# A nanobody against a Paenibacillaceae post-transcriptional regulator

A surface that mixes charged and hydrophobic groups poses a double problem: a binder has to cover the nonpolar parts without leaving the charges stripped of water and unpartnered. This largely helical site, on a post-transcriptional regulator from Paenibacillaceae, set glutamates and a lysine beside tryptophan, tyrosine and aliphatic side chains. All structures and outcomes described here were predicted by computation, and none was measured.

Target sequence: MDSTIEEMDGQELEEAIELLCCSKAEELRLVGYEHVTSKDVWNCISHKYEKHGVPQLHQLVNDILSLKATSFMNYMTLSAYRGSSF

Starting nanobody: QVQLVETGGGLVQPGGSLRLSCTASEFIFLLFSMNWVRQAPGKGLEWLSGIGGLSSTIYYADSVKGRFTISRDNAKNTLYLQMNSLQPDDTAVYFCARGGGPSTIRDFDYWGQGTQVTVSS

Predicted complex (target, then binder):
């Protein structure tokens, strides 16, 4: 069921996710976080799922759209504390 | 920390085949695109192939299309490159590289130490 939807629209959905991450990064840059990239956004979002598992694609998209600057900065602060890669 | 470990390199005769593996850890493998890149002696980096995370959409550079096959096994956190019809100019260090997003190809944030492939008679 859910795999069929991903398979049918997968490339277009992945491209949409990339655009959303780019747009979110631009949003964060506009509020003052000048060096944020789409990669930073994606790493933040994917890290969220390490403890709770990967959600369905529509929830993943919603998580990007709803990502707040404070949550993003908390992630960046914790990553800097542990080193940016574990 | 993100870790990528390439294996499967070695010495092979022209026309031969080789399969490279890249084992990934410390990130959710299925959420990231993965790529193979090589560096021949005295040359810069050459992107060869990429595969999307969520969709498994596959891309090849023209230089390897038809001879190389990329695949991934998300259950084993492993990326593969099947290389056929190898020629001496395929001699290089081959790197596994993680894309910065689910479909970001050729824009890598982490890569491994590489594995040497030598094609020689």
């Amino acid at each position: 069921m859910d795999s069929t939807i991903e398979e049918m629209d997968g490339q277009e959905l992945e491209e949409a996710i990339e655009l959303l991450c780019c747009s979110k990064a631009e949003e964060l840059r506009l509020v003052g976080y000048e060096h944020v990239t789409s990669k930073d956004v994606w790493n933040c979002i994917s890290h969220k799922y390490e403890k709770h598992g990967v959600p369905q694609l529509h929830q993943l998209v919603n998580d990007i759209l709803s990502l707040k600057a404070t949550s993003f900065m908390n992630y960046m602060t914790l990553s800097a504390y542990r080193g940016s890669s574990f | 920390q993100v870790q990528l470990v390439e294996t499967g390199g070695g010495l092979v005769q022209p026309g031969g085949s080789l399969r490279l593996s890249c084992t990934a850890s410390e990130f959710i493998f299925l959420l990231f695109s993965m790529n193979w890149v090589r560096q021949a002696p005295g040359k810069g980096l050459e992107w060869l192939s990429g595969i999307g995370g969520l969709s498994s959409t596959i891309y090849y550079a023209d230089s390897v299309k038809g001879r190389f096959t990329i695949s991934r096994d998300n259950a084993k956190n492993t990326l593969y490159l099947q290389m056929n019809s190898l020629q001496p100019d395929d001699t290089a260090v081959y790197f596994c590289a993680r894309g910065g997003g689910p479909s970001t190809i050729r824009d890598f944030d982490y890569w491994g130490q590489g594995t040497q492939v030598t094609v020689s008679s």

Residues are numbered sequentially along each chain, not by an antibody scheme. Each mutant was compared with the reference, the best design up to that point.

## 1. Positions 32 and 103

The first mutant changed F to R at position 32 and S to R at position 103. F32 had rested against target W42 and S46, while S103 had touched target E14 and hydrogen-bonded through its backbone to E18.

The calculation disfavored the pair and gave no reliable pose. Losing the aromatic contact with W42 may have mattered, but neither change was tested alone.

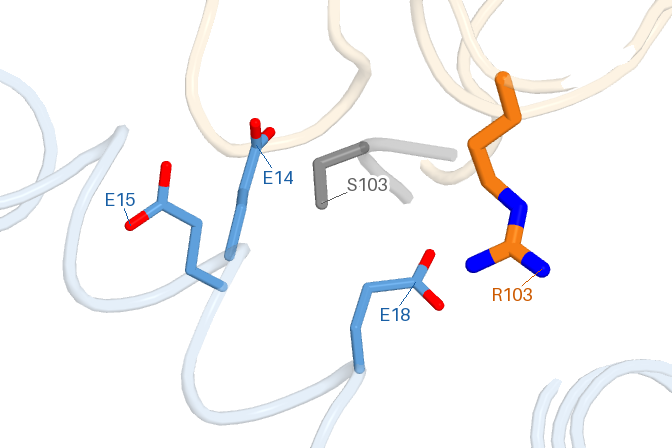
S (gray) to R (orange) at position 103, overlaid on the reference pose, with target E14, E15 and E18 in blue. Each close-up shows one of several predicted models, with close polar atoms joined by dashes; the text counts only contacts that most of the models share.

## 2. Positions 28 and 101

I to N at position 28 accompanied G to P at position 101. I28, in CDR1, had lain against target Y49, E50 and V54; G101, in CDR3, had grazed target E18 and W42.

This mutant came out behind in the prediction, its placement uncertain. Asparagine may have suited the nonpolar contacts poorly, or proline may have distorted CDR3.

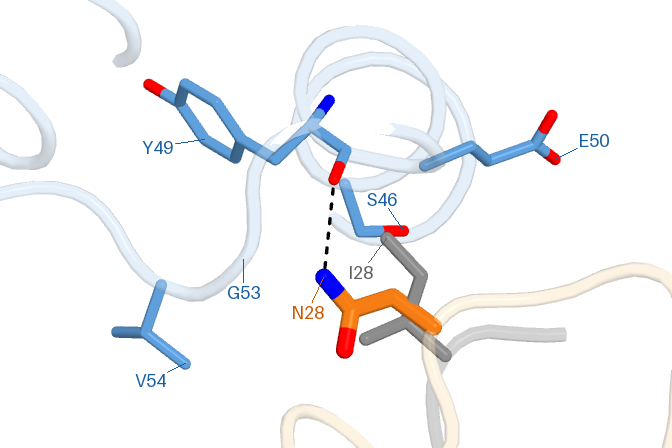
I to N at position 28, near target Y49, E50 and V54.

## 3. Position 102

P to K at position 102 replaced a CDR3 ring nestled among target E14, I17, E18 and W42.

Lysine was inferior by the score, and no dependable complex emerged. Despite the nearby glutamates, compact packing was probably worth more here than a positive charge.

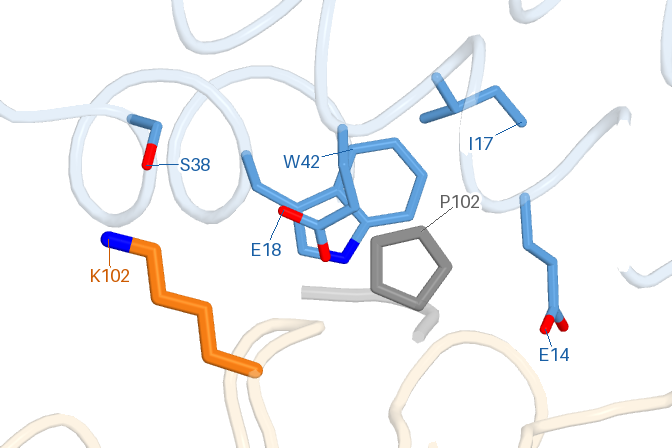
P to K at position 102, overlaid on the reference pose, with target E14, I17, E18 and W42.

## 4. Positions 28 and 101

I to Y at position 28 was combined with G to P at position 101. The isoleucine had contacted target Y49, E50 and V54, and the glycine had skimmed E18 and W42.

The combination was disfavored by the calculation and could not be placed reliably. Proline, shared with mutant 2, was a plausible cause, as was tyrosine's bulk.

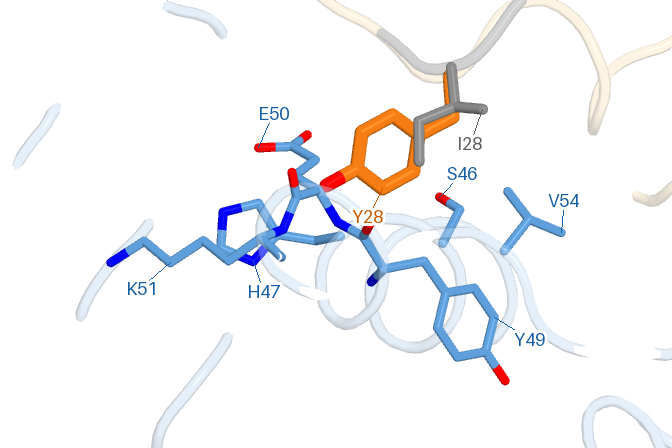
I to Y at position 28, overlaid on the reference pose, with target Y49, E50 and V54.

## 5. Position 54

In CDR2, L to D at position 54 altered a residue that had leaned on target E14 and made a backbone hydrogen bond to it.

Aspartate came out behind in the prediction. No trustworthy pose was available, but repulsion between its carboxylate and that of E14 was a likely reason.

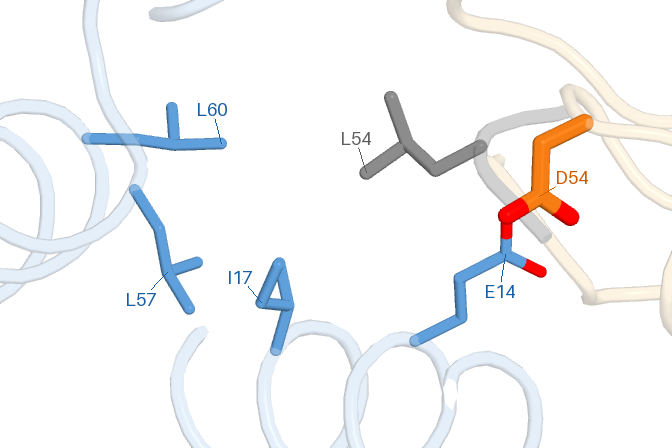
L to D at position 54, near target E14 and I17.

## 6. Positions 31 and 98

This mutant carried L to W at position 31 and R to K at position 98. L31 had touched target W42, S46 and V54, with a backbone hydrogen bond to W42. R98 had hydrogen-bonded to target N43.

By the score it was inferior, and its geometry remained unresolved. Tryptophan may have crowded the site, or the shorter lysine may have missed N43.

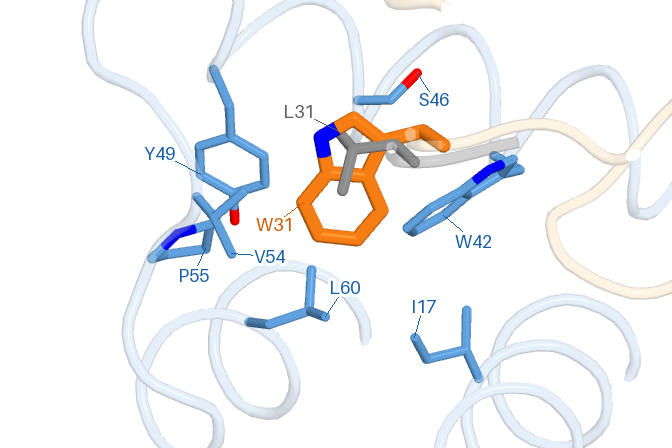
L to W at position 31, near target W42, S46 and V54.

## 7. Positions 100 and 101

G to N at position 100 came with G to D at position 101. Both glycines had brushed target W42, the first also K39 and the second E18.

The calculation disfavored this mutant, leaving its contacts uncertain. An added acid near E18 or reduced loop flexibility could have been responsible.

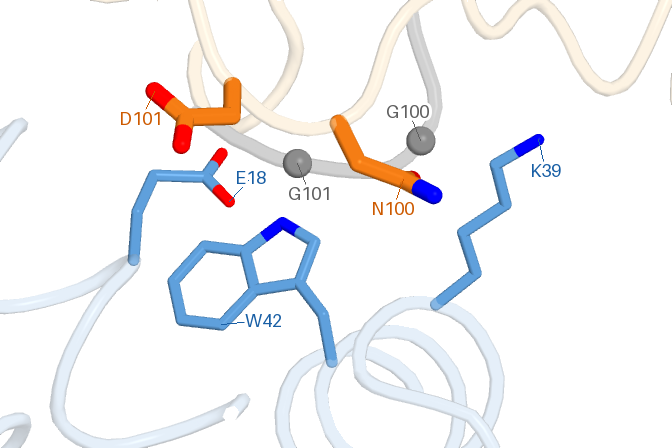
G to N at position 100 and G to D at position 101, overlaid on the reference pose, with target E18, K39 and W42.

## 8. Position 57

T to S at position 57 removed a methyl group from a residue in marginal contact with target Q11.

The prediction put the mutant about level, and the starting design remained the reference. Serine touched Q11 just as lightly. Binder T104 lost its backbone hydrogen bond to target E18, suggesting that this bond was dispensable.

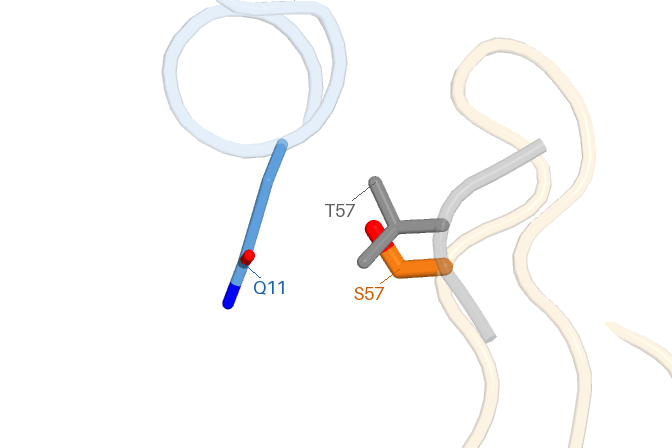
T to S at position 57, beside target Q11.

## 9. Position 103

S to G at position 103 trimmed the residue that had met target E14 and bonded through its backbone to E18.

Glycine was favored by the calculation and entered the reference. It only grazed the two glutamates. Binder L54 gained contact with target L13, while binder S55 and P102 stopped packing against E14 and E18, respectively. A freer backbone may have let the loops settle more comfortably.

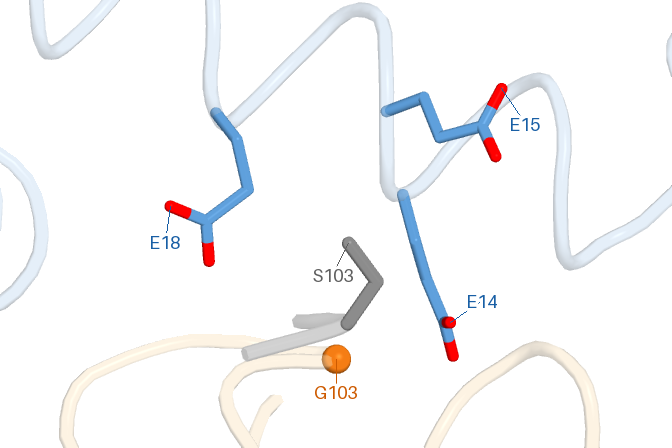
S to G at position 103, near target E14, E15 and E18.

## 10. Positions 54 and 108

L to I at position 54 was paired with F to Y at position 108. L54 had contacted target L13 and E14, with a backbone hydrogen bond to the latter; F108 had lacked a steady partner.

The pair came out ahead in the prediction and was carried forward. I54 kept leucine's contacts, and Y108 just reached target K39. Binder Y59 gained a hydrogen bond to target Q11, and P102 again met target E18. These adjustments may have helped, though neither change could be credited alone.

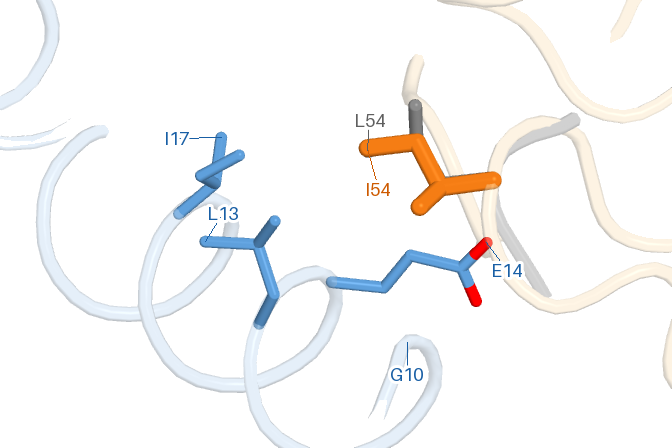
L to I at position 54, near target L13 and E14.

## 11. Positions 101 and 108

G to R at position 101 accompanied the reversal Y to F at position 108. G101 had lightly touched target E18 and W42, and Y108 had brushed target K39.

This mutant was far inferior by the score, with no credible pose. Arginine may not have fitted the tight loop, although the lost hydroxyl could also have contributed.

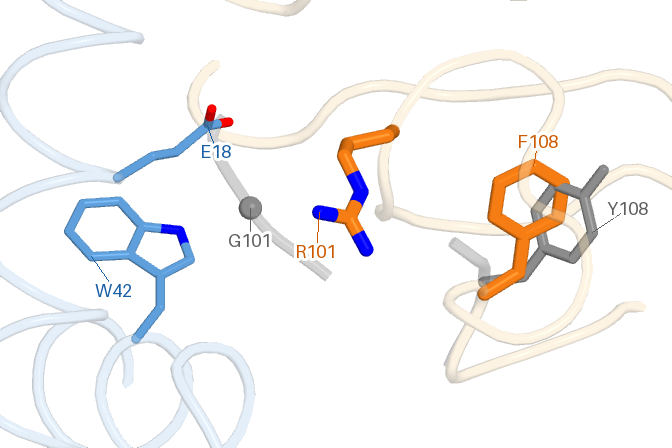
G to R at position 101 and Y to F at position 108, overlaid on the reference pose, with target E18 and W42.

## 12. Positions 33 and 104

The changes were S to A at position 33 and T to L at position 104. S33 had made no steady target contact, whereas T104 had hydrogen-bonded to target E18 through both backbone and side chain.

The calculation favored this mutant, which became the reference. A33 likewise lacked a steady contact, and L104 lay against target K39. The E18 bonds disappeared, as did those contacts with E18 made by binder P102 and G103. Covering lysine's methylene chain may have outweighed hydrogen bonds that competed with water, though alanine could have helped indirectly.

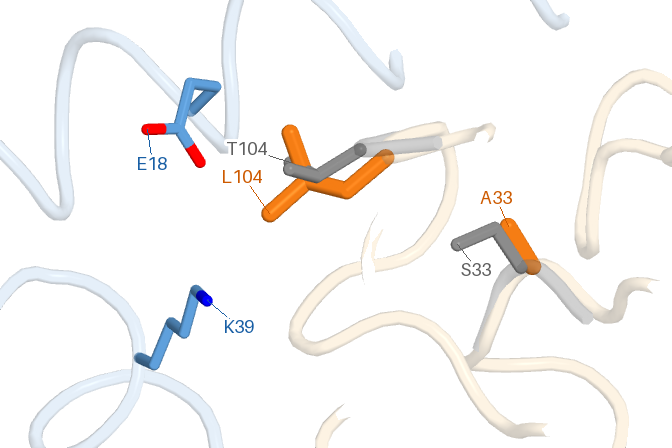
T to L at position 104 and S to A at position 33, with target E18 and K39.

## 13. Positions 26 and 103

E to R at position 26 was joined by G to S at position 103. The old residues had only skirted target E50 and E14, respectively.

In the prediction, the mutant fell far behind. R26 remained at the fringe of E50, S103 pressed against E14, and binder T57 lost its packing with target Q11. Given mutant 9, serine was a likely contributor, but the contacts did not explain so large a drop.

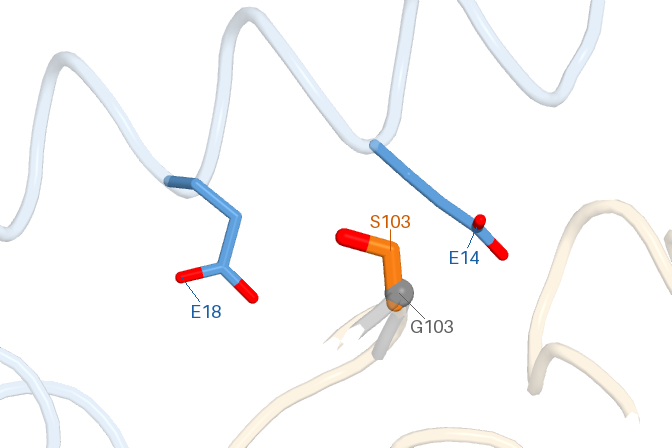
G to S at position 103, near target E14 and E18.

## 14. Positions 28 and 100

I to L at position 28 came with G to V at position 100. I28 had spanned target Y49, E50 and V54; G100 had grazed target K39 and W42.

The pair was strongly disfavored by the calculation. L28 kept Y49 and E50 but missed V54, and V100 took over the K39 contact from binder L104. Either disturbance could have been costly.

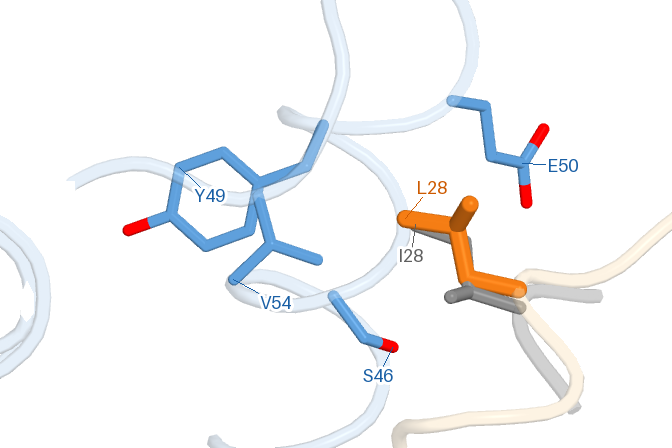
I to L at position 28, near target Y49, E50 and V54.

## 15. Positions 55 and 100

This mutant combined S to R at position 55 with G to Y at position 100. S55 had touched target G10 and Q11 and hydrogen-bonded to E14 through backbone and side chain. G100 had brushed target K39 and W42.

The score was about even, so the reference stood. R55 hydrogen-bonded to the backbone of target E6 and M8 and lay against G10 and L13, while Y100 met target K39. Binder L30 replaced I28 against target V54, and binder Y59 bonded to target E14. Binder I54 lost its L13 contact and its backbone bond to E14. Gains and losses apparently cancelled.

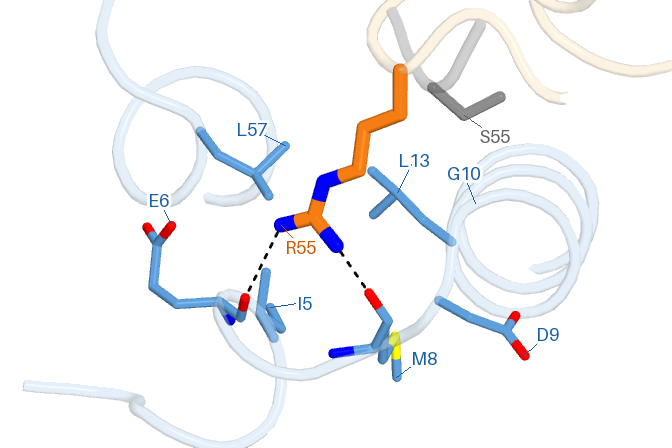
S to R at position 55, with the reference overlaid on the new pose, near target E6, M8, G10 and L13.

## 16. Positions 28 and 101

I to N at position 28 and G to P at position 101 were applied to the current reference. There, I28 had contacted target Y49, E50 and V54, and G101 had skimmed target W42.

The mutant proved far inferior by the score and had no reliable placement. As in mutant 2, lost nonpolar packing or a constrained loop offered possible explanations.

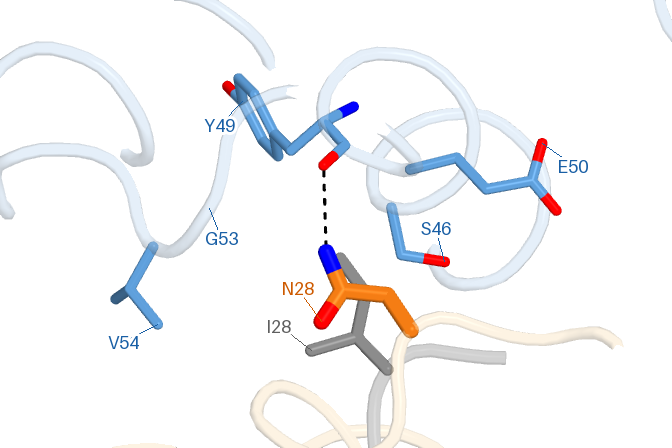
I to N at position 28, with target S46, Y49, E50 and V54.

## What the target wants from a binder

The best design was mutant 12, far ahead of the start in the prediction. It had accumulated A33, I54, G103, L104 and Y108.

Final nanobody: QVQLVETGGGLVQPGGSLRLSCTASEFIFLLFAMNWVRQAPGKGLEWLSGIGGISSTIYYADSVKGRFTISRDNAKNTLYLQMNSLQPDDTAVYFCARGGGPGLIRDYDYWGQGTQVTVSS

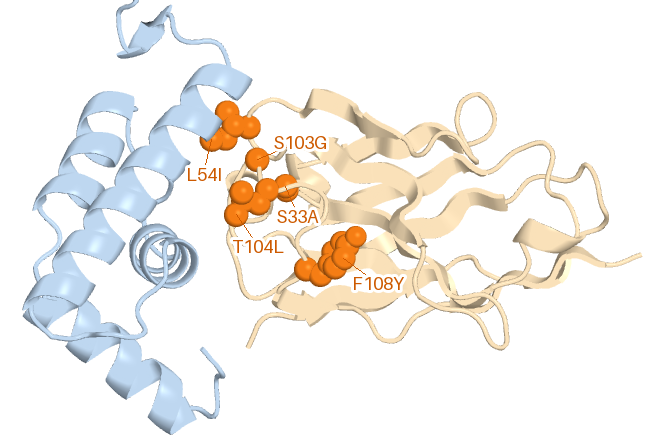
The final complex, with the target pale blue, the binder pale orange and the side chains that differ from the start as orange spheres.

The predictions favored nonpolar side chains of particular shapes. Binder I28, L31 and F32 covered the target patch around W42, Y49 and V54. Binder P102 sat against target E14, I17 and W42, binder I54 against L13 and E14, and binder L104 against K39. Polar partners completed the modelled interface: binder S55, Y59 and R98 hydrogen-bonded to target E14, Q11 and N43, respectively, and binder D107 formed a salt bridge with K39. Glycine at binder position 103 was the only favored change tested alone.

The calculations argued against an acid at binder position 54 and lysine at 102. Every mutant that replaced I28, L31, F32, R98 or G101 also fell behind, although each carried a second change. Overall, the predictions favored close packing and glycines flanking P102 over adding positive charge beside the target's glutamates.